The target is a CBS domain-containing protein from Pseudonocardia, possibly a single domain of it: MRVQDVMRRAGTVEAGMPIPTASAVLAARGDEVAPVADSSGRLVGVVTRGDLAGPVLPNGWQLELDPEAVVAAVMTHRPVVVRPGDDLGAVVSLMRTRALPAVAVGDGARVVGVLLLADAARAVDPVGR

The starting design is a 93-residue minibinder: QTLPPEEGFKNLVKLLRGLKFVPNDIAKLYDPEAVETVHEFMDEKVENHKDLLGEGLSELLQKELDKRKEKTKKAMEKENKKFKKEKKKEEKQ

Modelled complex:
């Protein structure tokens, strides 16, 4: 199996995009994760819908984020980048060793997707098979 | 590639400084679990910037983080007191 067989093909969001805007974009696309690009289109991070939503607090407390806060403030910076043709088992081992919940997938200058550890681990070691 | 370290620092400090606690109708008592959850959120976002920042900016960020954790705790206590006072006022009307 290769990374491209399990990766999610997700459109980018911009690092300077306000968090509420980025959250709405991911929701509209049905994406749980997105690579983050700078103003030049270069990969600078990875962000999840959870990152954009902020924490869920107990007992009726709410944490409001500044609506002008940007994706770059909550994203994972300096994402590990793997290639679509890389061996999935090898990448799962890397992600587990480095405790990486996600990695970006690129083919040179272009980001083509995101690989989630949960998806990759499921594909490499399916339960009851 | 990365964003410039100074830009990353500024974005994160703005996030930490802009957090606002809001109790709703069921937030009747100070809740240390809610404070701890916010502190964990702050720690997570600082960790997400760890590989971006150099030693100098990391030291400044740690000072800001400690300050924000204390201010967040006090802000939550203040909002809880305001909520209790408003509820007593409504009960007497």
């Amino acid at each position: 199996m290769r990374v491209q067989d399990v990766m999610r093909r997700a459109g980018t969001v911009e690092a300077g995009m306000p968090i509420p805007t980025a959250s709405a974009v991911l929701a509209a696309r049905g994406d749980e994760v997105a690579p983050v690009a700078d103003s030049s289109g270069r990969l600078v991070g990875v962000v999840t819908r959870g990152d954009l939503a902020g924490p869920v607090l107990p007992n009726g407390w709410q944490l409001e984020l500044d609506p002008e806060a940007v994706v770059a403030a909550v994203m994972t910076h300096r994402p590990v980048v793997v290639r679509p043709g890389d061996d999935l088992g090898a990448v799962v081992s890397l992600m587990r060793t480095r405790a990486l919940p996600a990695v970006a997938v690129g083919d040179g200058a272009r980001v083509v997707g995101v690989l989630l550890l949960a998806d990759a681990a499921r594909a490499v070691d399916p339960v009851g098979r | 590639q990365t964003l410039p370290p100074e830009e990353g620092f500024k974005n994160l400090v703005k996030l930490l400084r802009g957090l606002k606690f809001v109790p709703n109708d069921i937030a009747k008592l100070y809740d240390p679990e809610a404070v701890e959850t916010v502190h964990e959120f702050m720690d997570e976002k600082v960790e997400n910037h760890k590989d971006l920042l150099g030693e100098g900016l990391s030291e400044l960020l740690q000072k800001e983080l400690d300050k924000r954790k204390e201010k967040t705790k006090k802000a939550m206590e203040k909002e809880n007191k305001k909520f209790k006072k408003e509820k007593k006022k409504e009960e007497k009307q």

The site centers on a target strand, Trp61 to Glu64, which pairs with a short strand of the binder. Nonpolar target residues lie around it, including Pro55, Leu57, Leu65, Ala73 and Val74, with charges at Asp51, Asp66, Glu68 and Arg78. All structures and binding outcomes here are computed, and none is measured. Each variant is built on and compared with the reference, the best design so far.

The first variant, Leu19Ile with Ile26Asp, outperforms the starting design in silico. Just before the binder's strand, Ile19 packs against target Leu63 as leucine did. Loop residue 26, which lay against target Asn59 and Gly60, now only grazes them, and binder Glu33 gains a hydrogen bond to that asparagine. Aspartate may suit this polar loop better than isoleucine, but the two mutations cannot be separated. Both carry forward into the new reference.

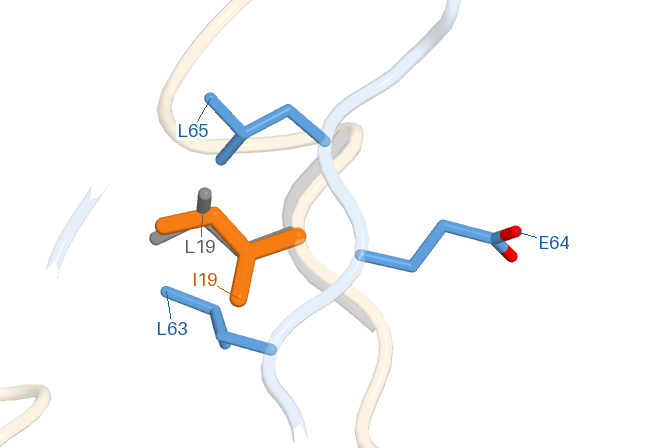
Leu19Ile beside target Leu63, Glu64 and Leu65, with the old side chain gray, the new one orange and target residues blue. These views use one predicted model apiece and draw its polar contacts as dashes; a bond that most other predictions lack is treated as absent in the text.

Gln1Asn, Phe21Val and Asn48Leu together match the reference in silico, so it stays. The shorter amide at the binder's N-terminus still meets target Arg42. On the strand, Val21 keeps target Trp61 but no longer reaches Leu57. Position 48, in the second helix, only brushes the target before and after.

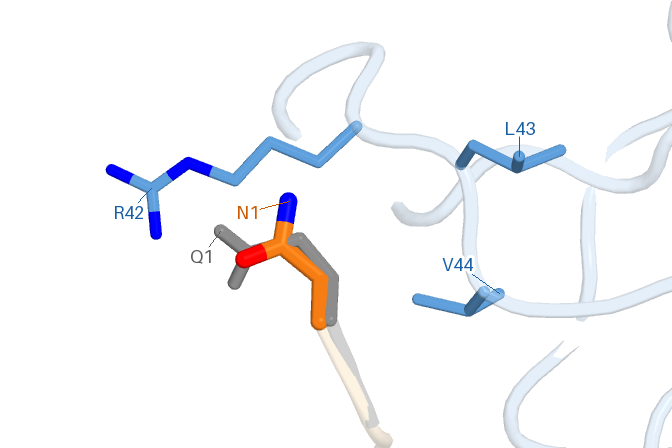
Gln1Asn near target Arg42, Leu43 and Val44.

With Gln1Asp, Leu12Phe and Ala27Lys, the design underperforms in silico and is set aside. Despite its opposite charge, Asp1 hardly engages target Arg42. Position 12, in the first helix, remains marginal to target Ala73. Loop residue Ala27 sat against target Gly60 and Trp61, whereas lysine finds no stable contact. That spot may need a small side chain, though any of the three mutations could contribute.

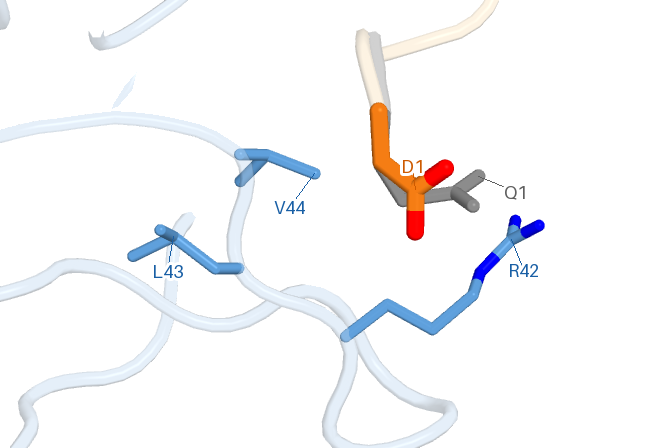
Gln1Asp near target Arg42, Leu43 and Val44.

Lys28Met with Lys45Leu leaves predicted binding about the same, and neither is kept. Loop residue 28 loses a backbone hydrogen bond to target Trp61. In the second helix, Leu45 still packs on target Val74 but cannot supply lysine's hydrogen bond to its backbone or the salt bridge to target Asp51. That bridge appears dispensable here, perhaps because water competes well for exposed charges.

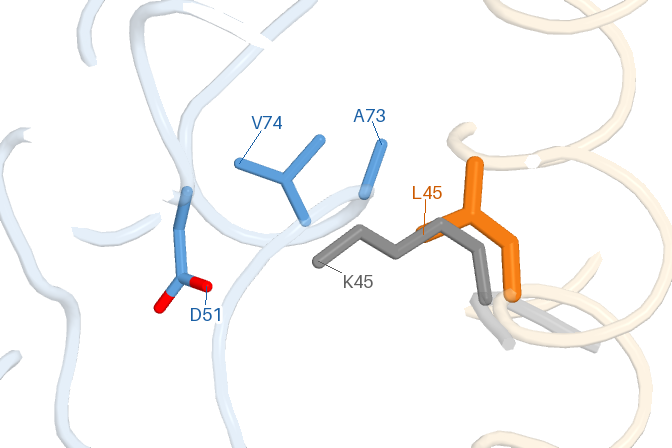
Lys45Leu with target Asp51, Ala73 and Val74.

Val22Thr plus Leu52Arg performs on a par with the reference in silico and is not adopted. Thr22 gives up packing on target Glu64 but preserves the backbone hydrogen bond to Gln62, a bond that needs no particular side chain. At the end of the second helix, Arg52 keeps contact with target His77 and extends to Arg78, with no net benefit.

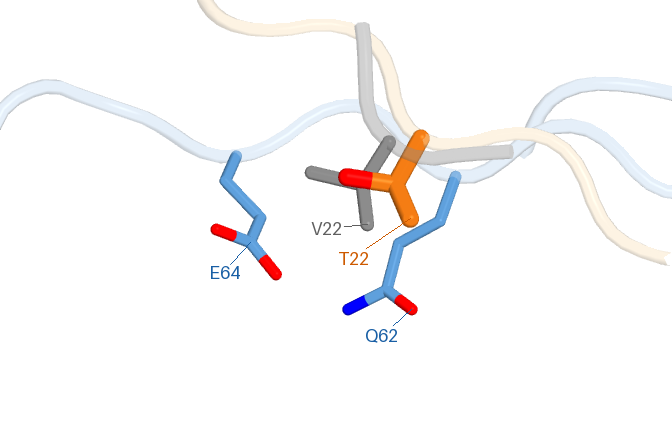
Val22Thr beside target Gln62 and Glu64.

The combination of Lys14Gln, Leu15Gln and Val38Gly underperforms by a wide margin in silico and is discarded. In the first helix, neutral Gln14 loses the salt bridges to target Asp66 and Glu68. Gln15 hydrogen-bonds to the backbone of target Asp66, but puts a polar amide where leucine met target Leu65, Ala73 and Val74. Gly38 removes most of valine's packing on target Leu57 and Leu63, and glycine also tends to destabilize helices. Each is a plausible cost, and their shares are unknown.

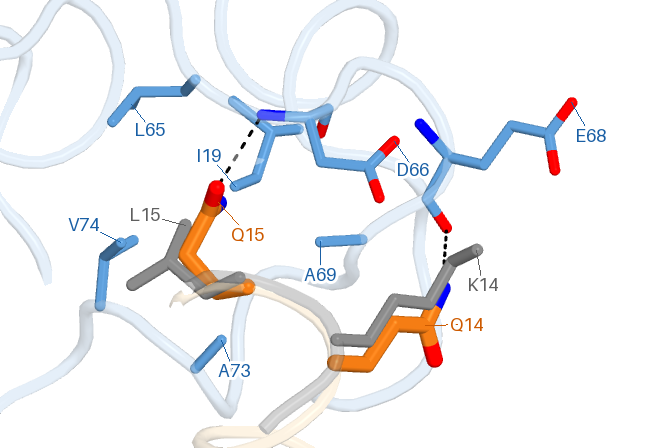
Leu15Gln and Lys14Gln among target Ile19, Leu65, Asp66, Glu68, Ala69, Ala73 and Val74.

Val22Phe, Glu79Ile and Asn80Leu make no clear difference in silico, so the reference stands. Phe22 retains both the backbone bond to target Gln62 and the packing on Glu64. In the third helix, Ile79 comes into firmer contact with target Trp61, and Leu80 touches it as asparagine did. More nonpolar surface around this tryptophan does not seem to help by itself.

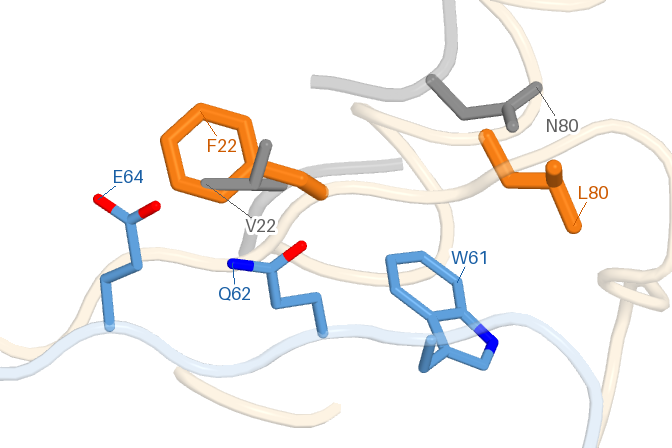
Val22Phe and Asn80Leu with target Trp61, Gln62 and Glu64.

Lys14Arg with Pro23Gln ties with the reference in silico and goes no further. Arg14 loses target Glu68 but keeps the salt bridge to Asp66, suggesting that either positive side chain can serve. On the strand, Gln23 takes over proline's packing against target Trp61.

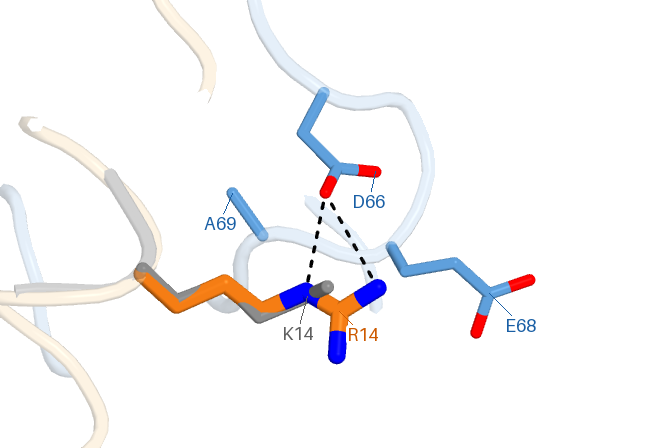
Lys14Arg near target Asp66, Glu68 and Ala69.

For Thr37Ile and Val38Leu, neighbors in the second helix, the computed outcome is essentially unchanged, and neither carries forward. Ile37 extends threonine's contact with target Leu57 to Pro55 and Pro58. Leu38 lets go of target Leu57 but holds Leu63. The nonpolar patch remains covered, which may be what matters.

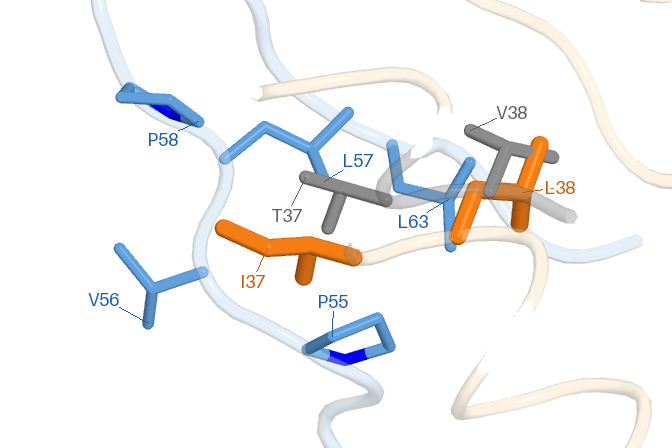
Thr37Ile and Val38Leu against target Pro55, Val56, Leu57, Pro58 and Leu63.

Leu3Phe with Pro23Asn comes out level in silico, leaving the reference in place. In the N-terminal loop, Phe3 keeps target Ala15 and Val44 while exchanging Met75 for Ala72 and His77, so there seems to be room for an aromatic ring. Asn23 still rests on target Trp61, another sign that proline is not required.

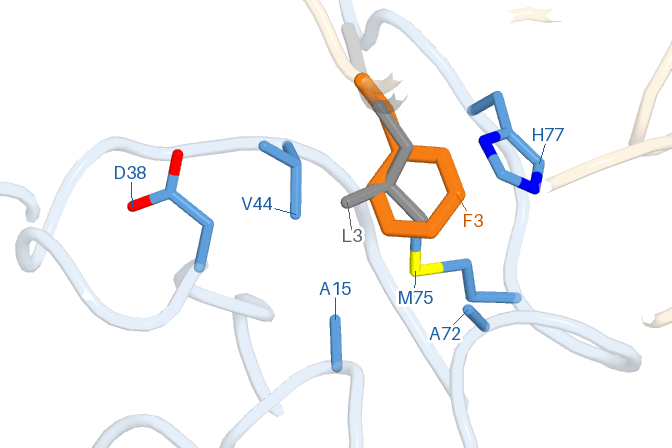
Leu3Phe among target Ala15, Asp38, Val44, Ala72, Met75 and His77.

A variant carrying Thr2Ser, Asn24Gly and Gly56Asp outperforms the reference in silico. Ser2 packs on target Arg78 as threonine did. Just past the strand, Gly24 loses asparagine's packing on target Gly60 but keeps the backbone hydrogen bond. Position 56, in the third helix, has no lasting target contact either way. Elsewhere, binder Asn48 gains hydrogen bonds to the backbone of target Val74 and His77, while binder Lys45 loses its bond to Val74. Glycine may ease the turn after the strand, but the contacts do not single out a cause. All three mutations enter the new reference.

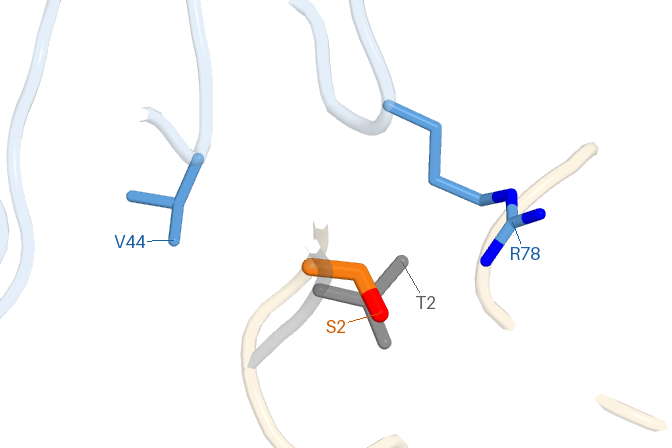
Thr2Ser near target Val44 and Arg78.

Lys28Thr and Tyr30Thr, in the loop before the second helix, give much the same result as this reference in silico and are not retained. Where lysine packed on target Asn59, Thr28 makes backbone hydrogen bonds to Asn59 and Trp61. Thr30 newly touches that tryptophan, but binder Ala34 and Met76 lose it. The loop seems to trade one set of contacts for another.

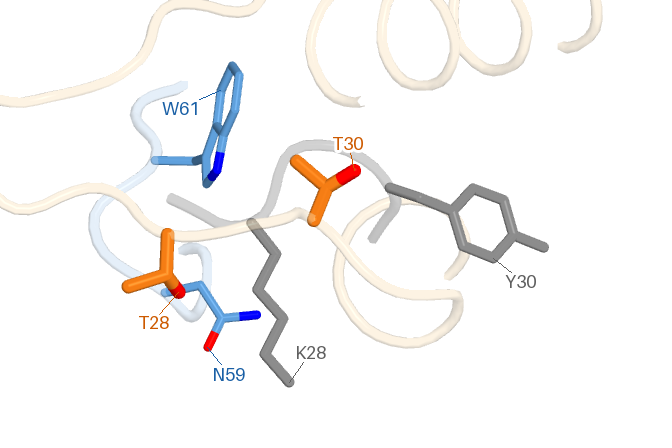
Lys28Thr and Tyr30Thr beside target Asn59 and Trp61.

Gln1Asn, Asn48Leu and Phe83Leu neither outperform nor underperform in silico, and the reference is unchanged. Position 1 stays peripheral. Leu48 forfeits asparagine's hydrogen bonds to target Val74 and His77 and its packing on Met75 and Thr76. In the third helix, Leu83 gains contact with target Trp61 as binder Asn80 loses it. Unless something compensates, the bonds at position 48 matter less than their appearance suggests.

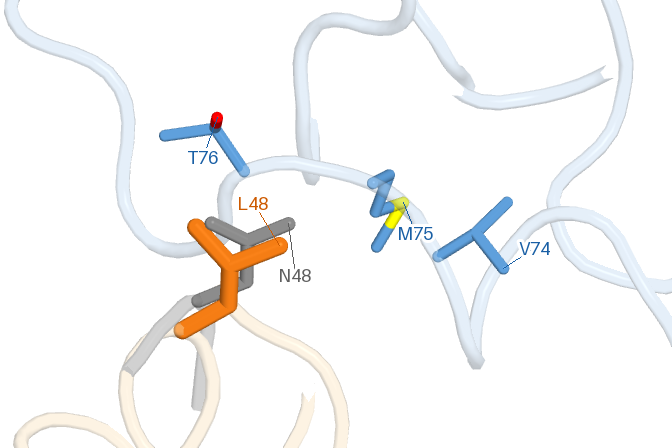
Asn48Leu beside target Val74, Met75 and Thr76.

Leu3Gln, Lys20Glu and Ala27Leu together underperform in silico and are dropped. Polar Gln3 keeps target Val44 and reaches His77, but loses nonpolar Ala15 and Met75. On the strand, Glu20 loses the backbone bond to target Glu64, possibly through repulsion between the two acids. Leu27 loses alanine's backbone bond to target Asn59 and its packing on Trp61. This echoes Ala27Lys, although neither enlargement is tested alone.

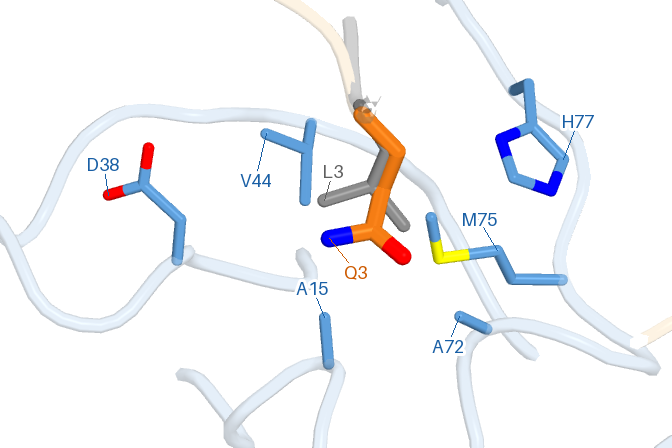
Leu3Gln among target Ala15, Asp38, Val44, Ala72, Met75 and His77.

Phe21Val with Lys28Thr is comparable to the reference in silico and does not replace it. Residue 21 shifts from target Trp61 to Leu57, so a smaller nonpolar side chain still finds a partner. Thr28 again bonds through its backbone to target Asn59 and Trp61, while binder Asp31 loses its hold on Asn59.

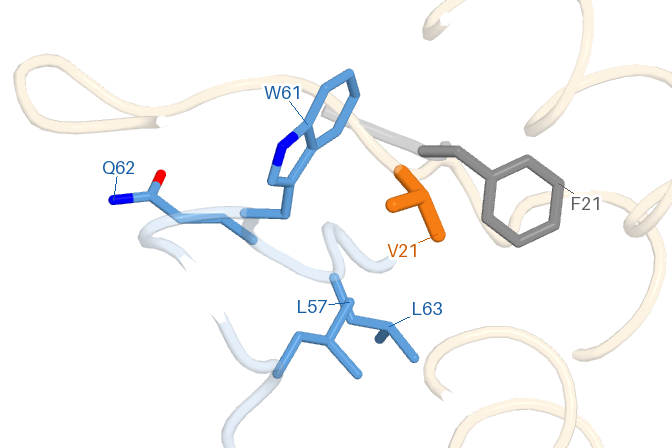
Phe21Val with target Leu57, Trp61, Gln62 and Leu63.

Phe21Leu, Asn48Glu and Leu52Arg yield a design that underperforms in silico and is not kept. Leu21 retains target Trp61 and adds Leu57. Glu48 loses asparagine's hydrogen bonds and only skims target Met75. Arg52 adds a hydrogen bond to target His77 but brings its positive charge close to Arg78. Since Asn48Leu and Leu52Arg each appear in variants that held level, lost bonds or repulsion alone are incomplete explanations. A negative charge facing backbone carbonyls at position 48 is one possible cost, as is the combination itself.

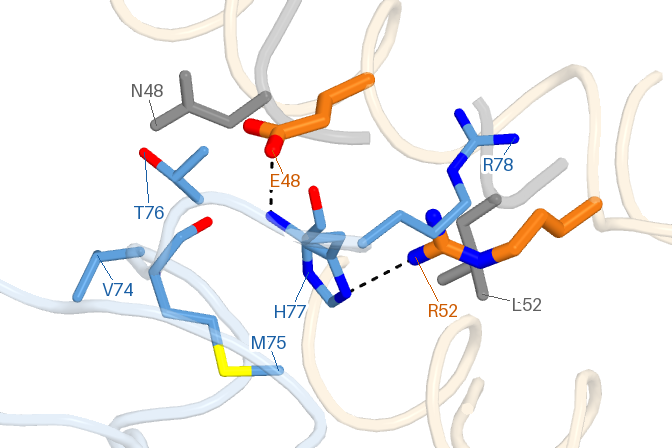
Asn48Glu and Leu52Arg along target Val74, Met75, Thr76, His77 and Arg78.

The best design carries Thr2Ser, Leu19Ile, Asn24Gly, Ile26Asp and Gly56Asp. It outperforms the starting design in silico, and its interface is predicted with confidence: QSLPPEEGFKNLVKLLRGIKFVPGDDAKLYDPEAVETVHEFMDEKVENHKDLLGEDLSELLQKELDKRKEKTKKAMEKENKKFKKEKKKEEKQ

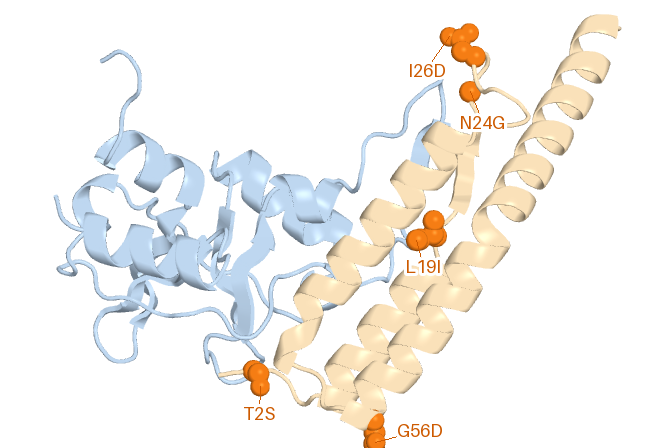
The whole final complex, with the target pale blue, the binder pale orange and side chains that differ from the start as orange spheres.

Against this target, the predictions favor a binder that pairs its backbone with target Gly60, Gln62 and Glu64 through positions 24, 22 and 20, then covers the nonpolar surface on either side. That means hydrophobic side chains at binder position 3 for target Ala15 and Val44, at 15 for Leu65, Ala73 and Val74, at 21 for Trp61 or Leu57, and at 19 and 38 for Leu63. Binder Phe41 and His49 also contact the target, but are never varied. The favored designs keep a positive charge at binder 14 for target Asp66, and have glycine, aspartate and alanine at loop positions 24, 26 and 27. Binder positions 22, 23, 28 and 45 appear tolerant.

The predictions argue against polar replacements at binder 3 and 15, removing the charge at 14, glycine at 38, larger side chains at 27, and glutamate at 20 or 48. Because every variant combines mutations, these preferences are inferences about individual positions drawn from joint effects.